Target, the flagellar protein FliJ from Salimicrobium: MNINAFLNLKKFKEREKDQMQKNYQAAVDTFEEKATSLYNLLKEKEELEMKIDDNLSGGMVDLSSIQHHQYAVQMVEDEVKQLHPRVQEARFKMNELEDQRNEAFKQVKKYEKLIELKIEEHSSWLKKEEAREMDEISLQQYSNRVNR

Starting design, a 72-residue minibinder: MSKEEREFKKILKKAQKQLEKVKKEHPELAGFVEVPTQIIGYIQELVATKGNYPAAIAVAEQMYAQLTGILA

Predicted complex (target, then binder):
Amino acid sequence: MNINAFLNLKKFKEREKDQMQKNYQAAVDTFEEKATSLYNLLKEKEELEMKIDDNLSGGMVDLSSIQHHQYAVQMVEDEVKQLHPRVQEARFKMNELEDQRNEAFKQVKKYEKLIELKIEEHSSWLKKEEAREMDEISLQQYSNRVNR
Amino acid sequence: MSKEEREFKKILKKAQKQLEKVKKEHPELAGFVEVPTQIIGYIQELVATKGNYPAAIAVAEQMYAQLTGILA
Repeated sequence: MNINAFLNLKKFKEREKDQMQKNYQAAVDTFEEKATSLYNLLKEKEELEMKIDDNLSGGMVDLSSIQHHQYAVQMVEDEVKQLHPRVQEARFKMNELEDQRNEAFKQVKKYEKLIELKIEEHSSWLKKEEAREMDEISLQQYSNRVNR
Repeated sequence: MSKEEREFKKILKKAQKQLEKVKKEHPELAGFVEVPTQIIGYIQELVATKGNYPAAIAVAEQMYAQLTGILA
């Protein structure tokens, strides 16, 4: 296979790599969106729990207020339970696409290496061919002088 | 055991007894009693970590009154 064929294959693999990078980045964005949503829910829960703590630390403890905030905590906990598997799914998908992107990068590097080796083989061949031609010329020049 | 600790355990036991009675006599309120159960955990943790017996006793007393009113 000549060097132009390797260059064309490398270009094709570079396009595949670019597509896998785009797919991976979209999965990263999705994971980060869902992870941020989970973080916000956990922060909301913490703020509600702090309101319960404030009530308990104040001079007038009010069970109705504590119950109200605890019901809100329970609702947030239910949302966390529903969202947590979505975050894990997004993380798994992101990791899967990272592997696919890494494989595509390896394929590009494979053809880069093959092209380097082909260039080196051709260069080495040219140097050997040039040396053989010089030897032929020298033998011809010597032969001409001797038959004289 | 401190005086406050004994007082808390006594009122807590009374509130827990009323809670169990509500669960038995009013099965339609099963969803309602989940939060009082959680609050009992809160006040037990409050005394264990901060020793705030006055707040814990006040919560338990209000809960006892609330649950007693439901049973009336």

The site ran from target L56, through a loop holding V61 and D62, and along a helix from L63 to E77. The binder faced it with its second and third helices. Every structure and outcome here was computed, and none was checked by experiment. Each mutant was built on the best design so far, which we'll call the template.

## Mutant 1: Y42->R

We began in binder helix 2, where Y42 rested against target I52 and Q70. Placed in the template, Y42->R seemed to favor predicted binding. Arginine kept I52, reached L56, hydrogen-bonded to Q70 and formed a salt bridge with target D53. Its long stem and charged tip probably suited this partly greasy, partly acidic patch. This became the template.

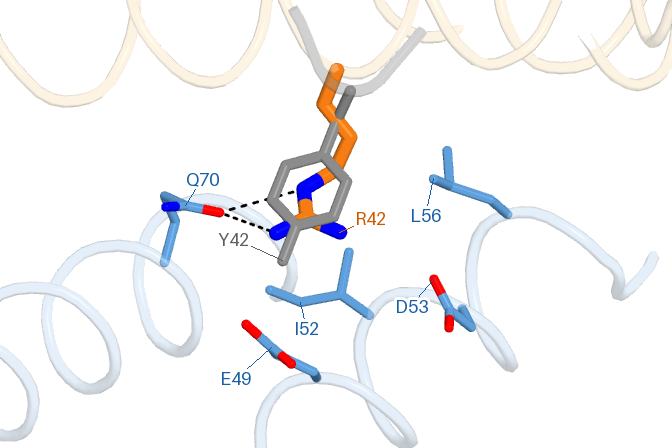
Y42->R near target I52, D53, L56 and Q70, with the old side chain gray, the new one orange and target residues blue. The close-ups each come from a single predicted structure, whose polar contacts are dashed; the text follows the consensus of the predictions, so the two can differ.

## Mutant 2: E34->D

Binder E34, also in helix 2, only grazed target Q74. The computed verdict on E34->D was inconsequential. The shorter acid grazed Q74 too, so there was presumably little to lose. The template stayed.

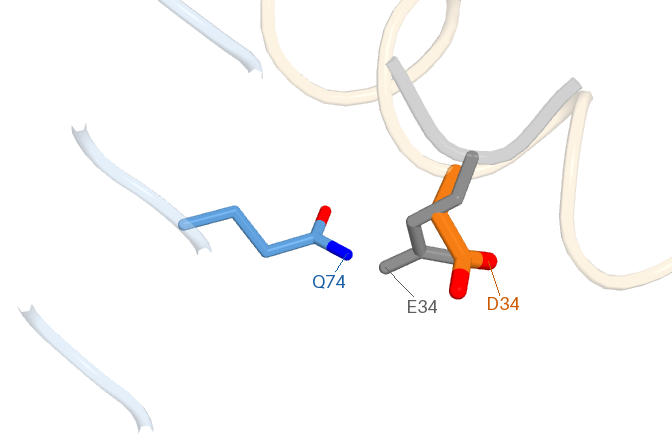
E34->D beside target Q74.

## Mutant 3: P36->N

Nearby, binder P36 hardly reached target Q67. Basically, P36->N pushed predicted binding upward. Asparagine made a hydrogen bond to Q67, which proline's side chain cannot do, and removing a proline may also have eased the helix. We carried this swap forward.

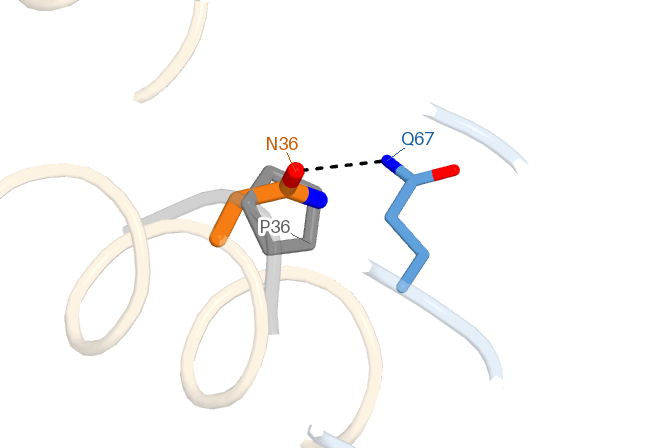
P36->N beside target Q67.

## Mutant 4: E34->D and L46->A

In this template, binder E34 leaned on target Q74, and L46, further along helix 2, on target L56. The E34->D, L46->A form was predicted to grip about as tightly. D34 only brushed Q74, A46 had no lasting contact, and binder V35 lost target Q67. But binder A55 now met L56, perhaps compensating. Neither swap was kept.

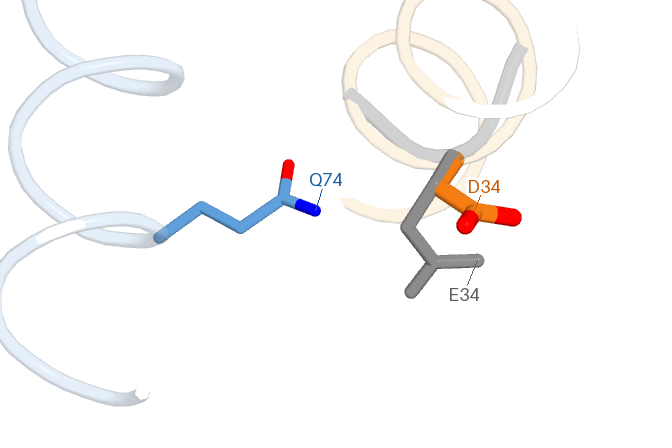
E34->D beside target Q74.

## Mutant 5: I39->R and R42->N

Binder I39, in helix 2, nestled among target I66, Q67 and Q70. Binder R42 now paired with target E49, touched I52 and hydrogen-bonded to Q70. Together, I39->R and R42->N appeared highly unfavorable to predicted binding. No reliable bound arrangement emerged. Burying a charge or losing arginine's reach could have been responsible, and we dropped both swaps.

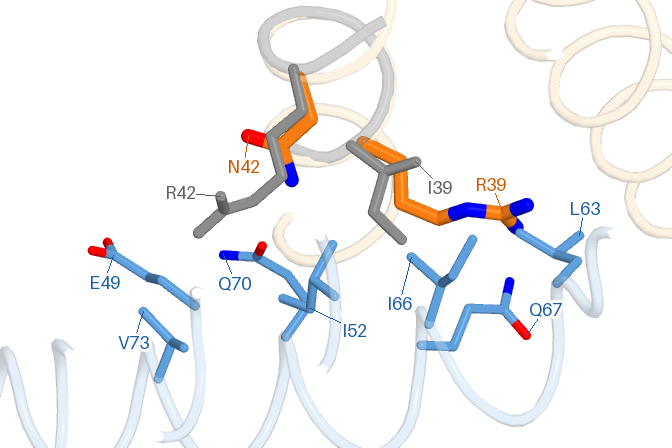
I39->R and R42->N overlaid on the template's pose, near target E49, I52, I66, Q67 and Q70.

## Mutant 6: I39->M and Q66->L

Here I39->M replaced that same isoleucine, while Q66->L replaced a helix 3 glutamine hydrogen-bonded to target Q67. The modelled verdict was severely detrimental. The binder could not be placed with confidence. Methionine is greasy but shaped differently, and leucine's side chain cannot hydrogen-bond, so either may have mattered. We kept the template.

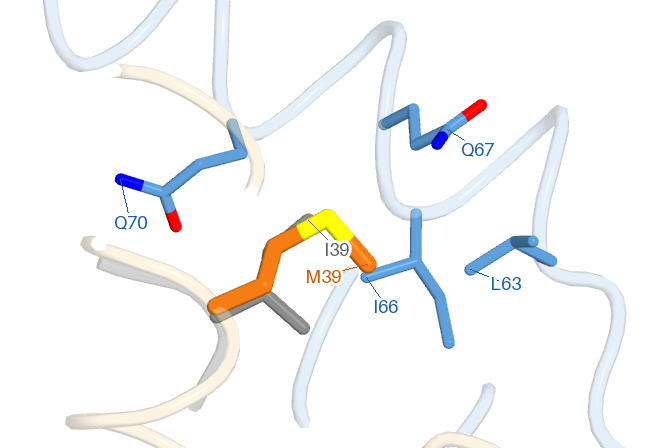
I39->M near target L63, I66, Q67 and Q70.

## Mutant 7: I39->Q

This time I39->Q came alone, at the binder's contact with target I66, Q67 and Q70. It drove predicted binding sharply downward, leaving no trustworthy pose, and was discarded. So a change here sufficed by itself. Taken with the arginine and methionine mutants, this suggested a spot suited to a compact, branched hydrophobe.

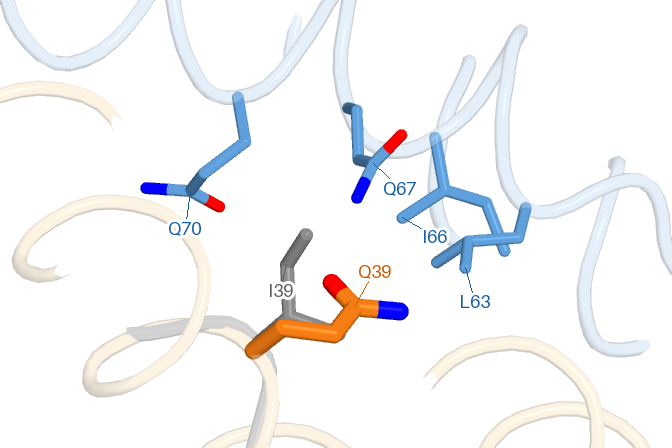
I39->Q overlaid on the template's pose, near target L63, I66, Q67 and Q70.

## Mutant 8: E34->D

We returned to binder E34, lying against target Q74. The E34->D form was expected to hold on about as tightly. Aspartate kept only a glancing touch, suggesting that the fuller contact was worth little. The template stood.

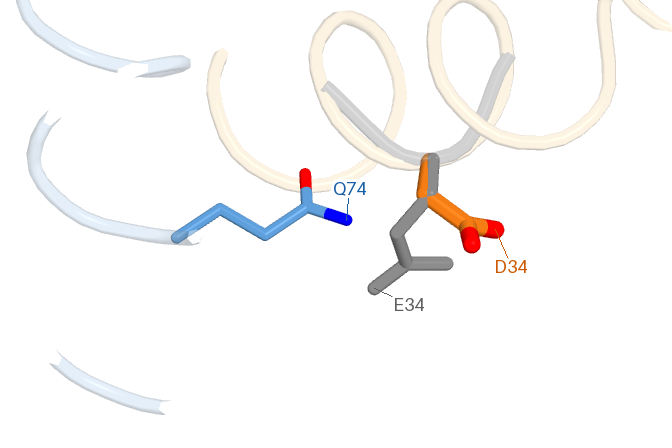
E34->D beside target Q74.

## Mutant 9: Q38->R and R42->I

In helix 2, binder Q38 lay on target Q70, while R42 engaged target E49, I52 and Q70. Adding Q38->R and R42->I seemed favorable to predicted binding. R38 lay along Q70 and Q74 and made a salt bridge with target E77. I42 only skimmed L56 and Q70, while binder N52, in a loop, gained a hydrogen bond to the backbone of target L56. The new contacts may have outweighed those lost, though neither swap was tested alone. Both entered the template.

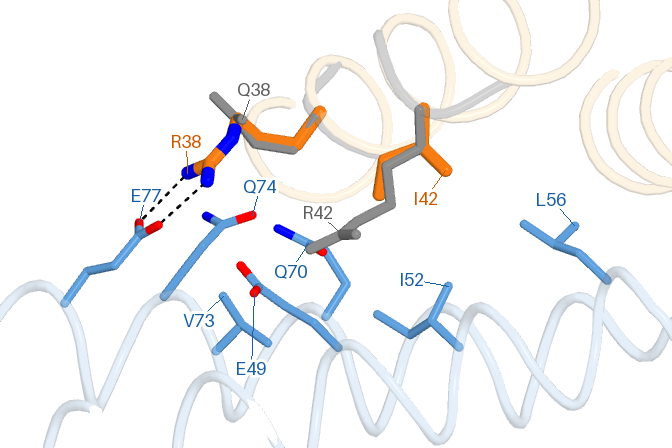
Q38->R and R42->I near target E49, I52, L56, Q70, Q74 and E77.

## Mutant 10: M63->H

Over in helix 3, binder M63 pressed against target L63. For M63->H, the computed verdict was strongly detrimental. The binder adopted a different pose, with histidine just grazing target E46. A polar ring was probably a poor partner for leucine, and we retained methionine.

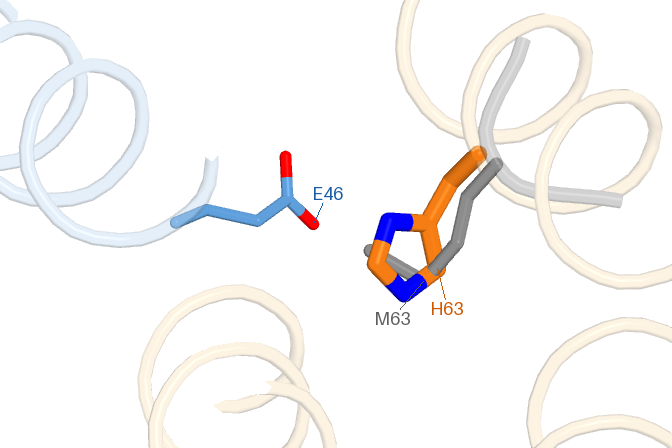
M63->H near target E46, with the old binder overlaid on the new pose.

## Mutant 11: N36->D

Binder N36 was hydrogen-bonded to target Q67. Essentially, N36->D left predicted binding where it was. Aspartate made that bond too, so a small polar partner seemed enough, charged or not. The template kept asparagine.

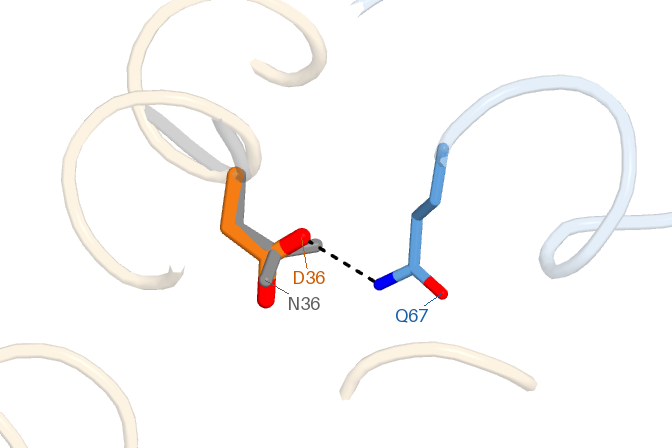
N36->D beside target Q67.

## Mutant 12: L46->M

Binder L46 still sat against target L56. The L46->M form was modelled as gripping about equally well. Methionine covered the same leucine, apparently an even trade of greasy side chains. We stayed with L46.

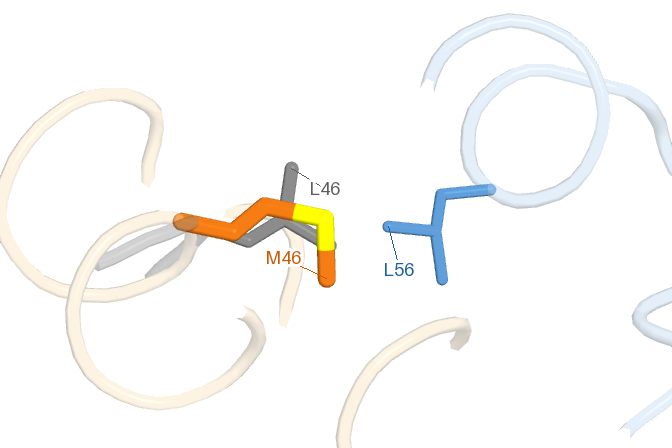
L46->M beside target L56.

## Mutant 13: Q62->L and Q66->Y

In helix 3, binder Q62 hydrogen-bonded to the backbone of target V61 and L63 and rested on L63, while binder Q66 bonded to target Q67. Together, Q62->L and Q66->Y looked deeply unfavorable to predicted binding. No dependable pose was found. Losing both amides plausibly undid those bonds, though we couldn't divide the blame. Neither swap was kept.

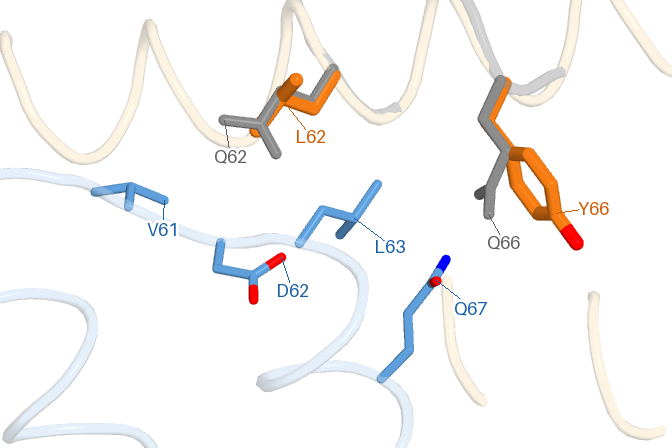
Q62->L and Q66->Y overlaid on the template's pose, near target V61, D62, L63 and Q67.

## Mutant 14: M63->R

We came back to binder M63 and its contact with target L63. The predicted verdict on M63->R was heavily detrimental, with no convincing placement of the binder. Like histidine, arginine probably brought too much polarity to a hydrophobic contact. Methionine stayed.

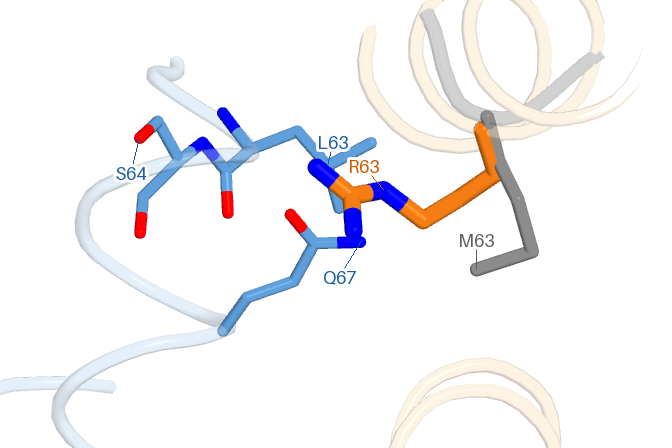
M63->R overlaid on the template's pose, near target L63, S64 and Q67.

## Mutant 15: E34->D

By now, binder E34 was again only brushing target Q74. Basically, E34->D moved predicted binding nowhere. Aspartate brushed Q74 as well, and binder N52 lost its bond to the target L56 backbone, hinting that this bond was dispensable. The template was unchanged.

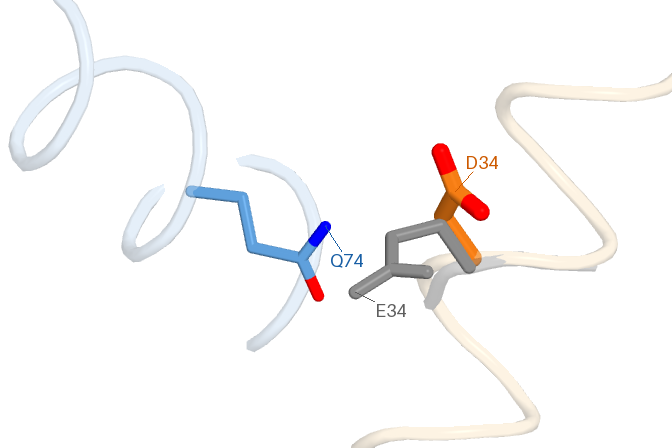
E34->D beside target Q74.

## Mutant 16: A58->E

Binder A58, in helix 3, touched V61 in the target's loop. The A58->E form was predicted to grip about as firmly. Glutamate still touched V61, perhaps through its stem with the charge facing water, and the binder's N52 bond again disappeared. We kept alanine.

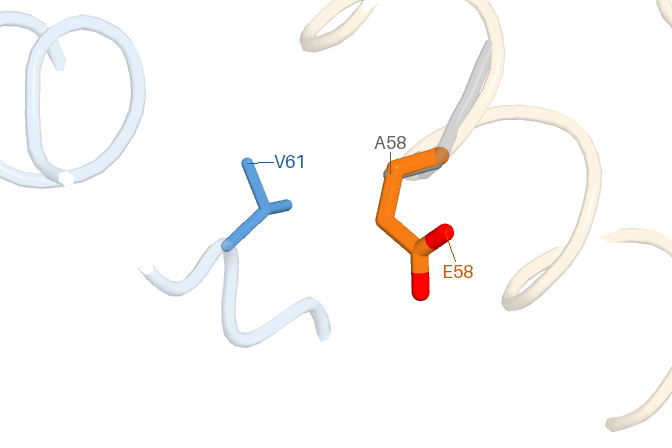
A58->E beside target V61.

## Mutant 17: V35->L and Q62->Y

Binder V35, in helix 2, fitted against target Q67, Q70 and Y71, while binder Q62 held the backbone of target V61 and L63. In the template, V35->L with Q62->Y appeared very unfavorable to predicted binding. The complex had no credible pose. Both swaps added bulk, and tyrosine removed the amide, so either could have disrupted the fit. Both were discarded.

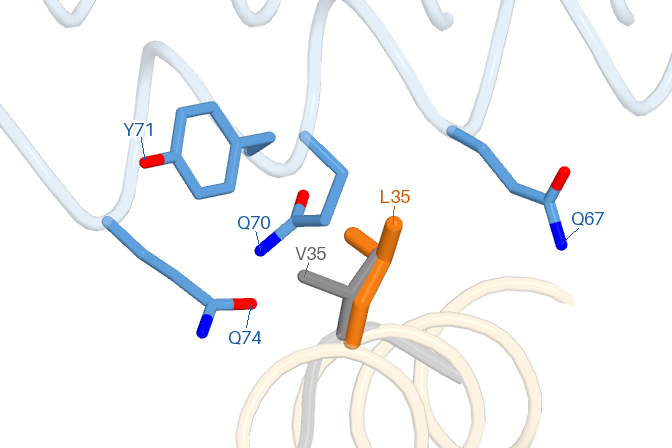
V35->L overlaid on the template's pose, near target Q67, Q70, Y71 and Q74.

## What this target wants

The best design was mutant 9, carrying P36->N, Q38->R and Y42->I, the last by way of arginine. Its predicted binding was far better than the starting design's, and its interface was modelled with confidence.

Final design: MSKEEREFKKILKKAQKQLEKVKKEHPELAGFVEVNTRIIGIIQELVATKGNYPAAIAVAEQMYAQLTGILA

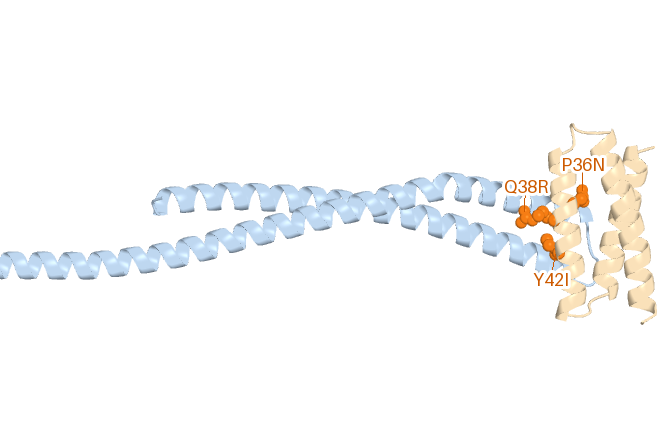
The final complex, with the target pale blue, the binder pale orange and side chains differing from the start as orange spheres.

So, what did the predictions favor? At the center, they favored binder I39 against target I66, Q67 and Q70, and binder M63 against target L63, with V59 resting on target V61. Polar swaps at 39 and 63 gave the clearest warnings. They also favored keeping the binder's small V35 against target Q67, Q70 and Y71, its Q62 amide on the backbone of target V61 and L63, and its Q66 amide on target Q67. Larger or greasier replacements there fared badly, although only ever in pairs.

Around that center, the models favored a small hydrogen-bonding residue at binder 36 for target Q67, and arginine at 38 reaching target E77, tested only alongside I42. Binder positions 34, 46 and 58 tolerated the swaps tried, and 42 made room for quite different side chains. The predictions thus left freedom at the edges, while arguing against added polarity in the hydrophobic center or the loss of its neighboring amides.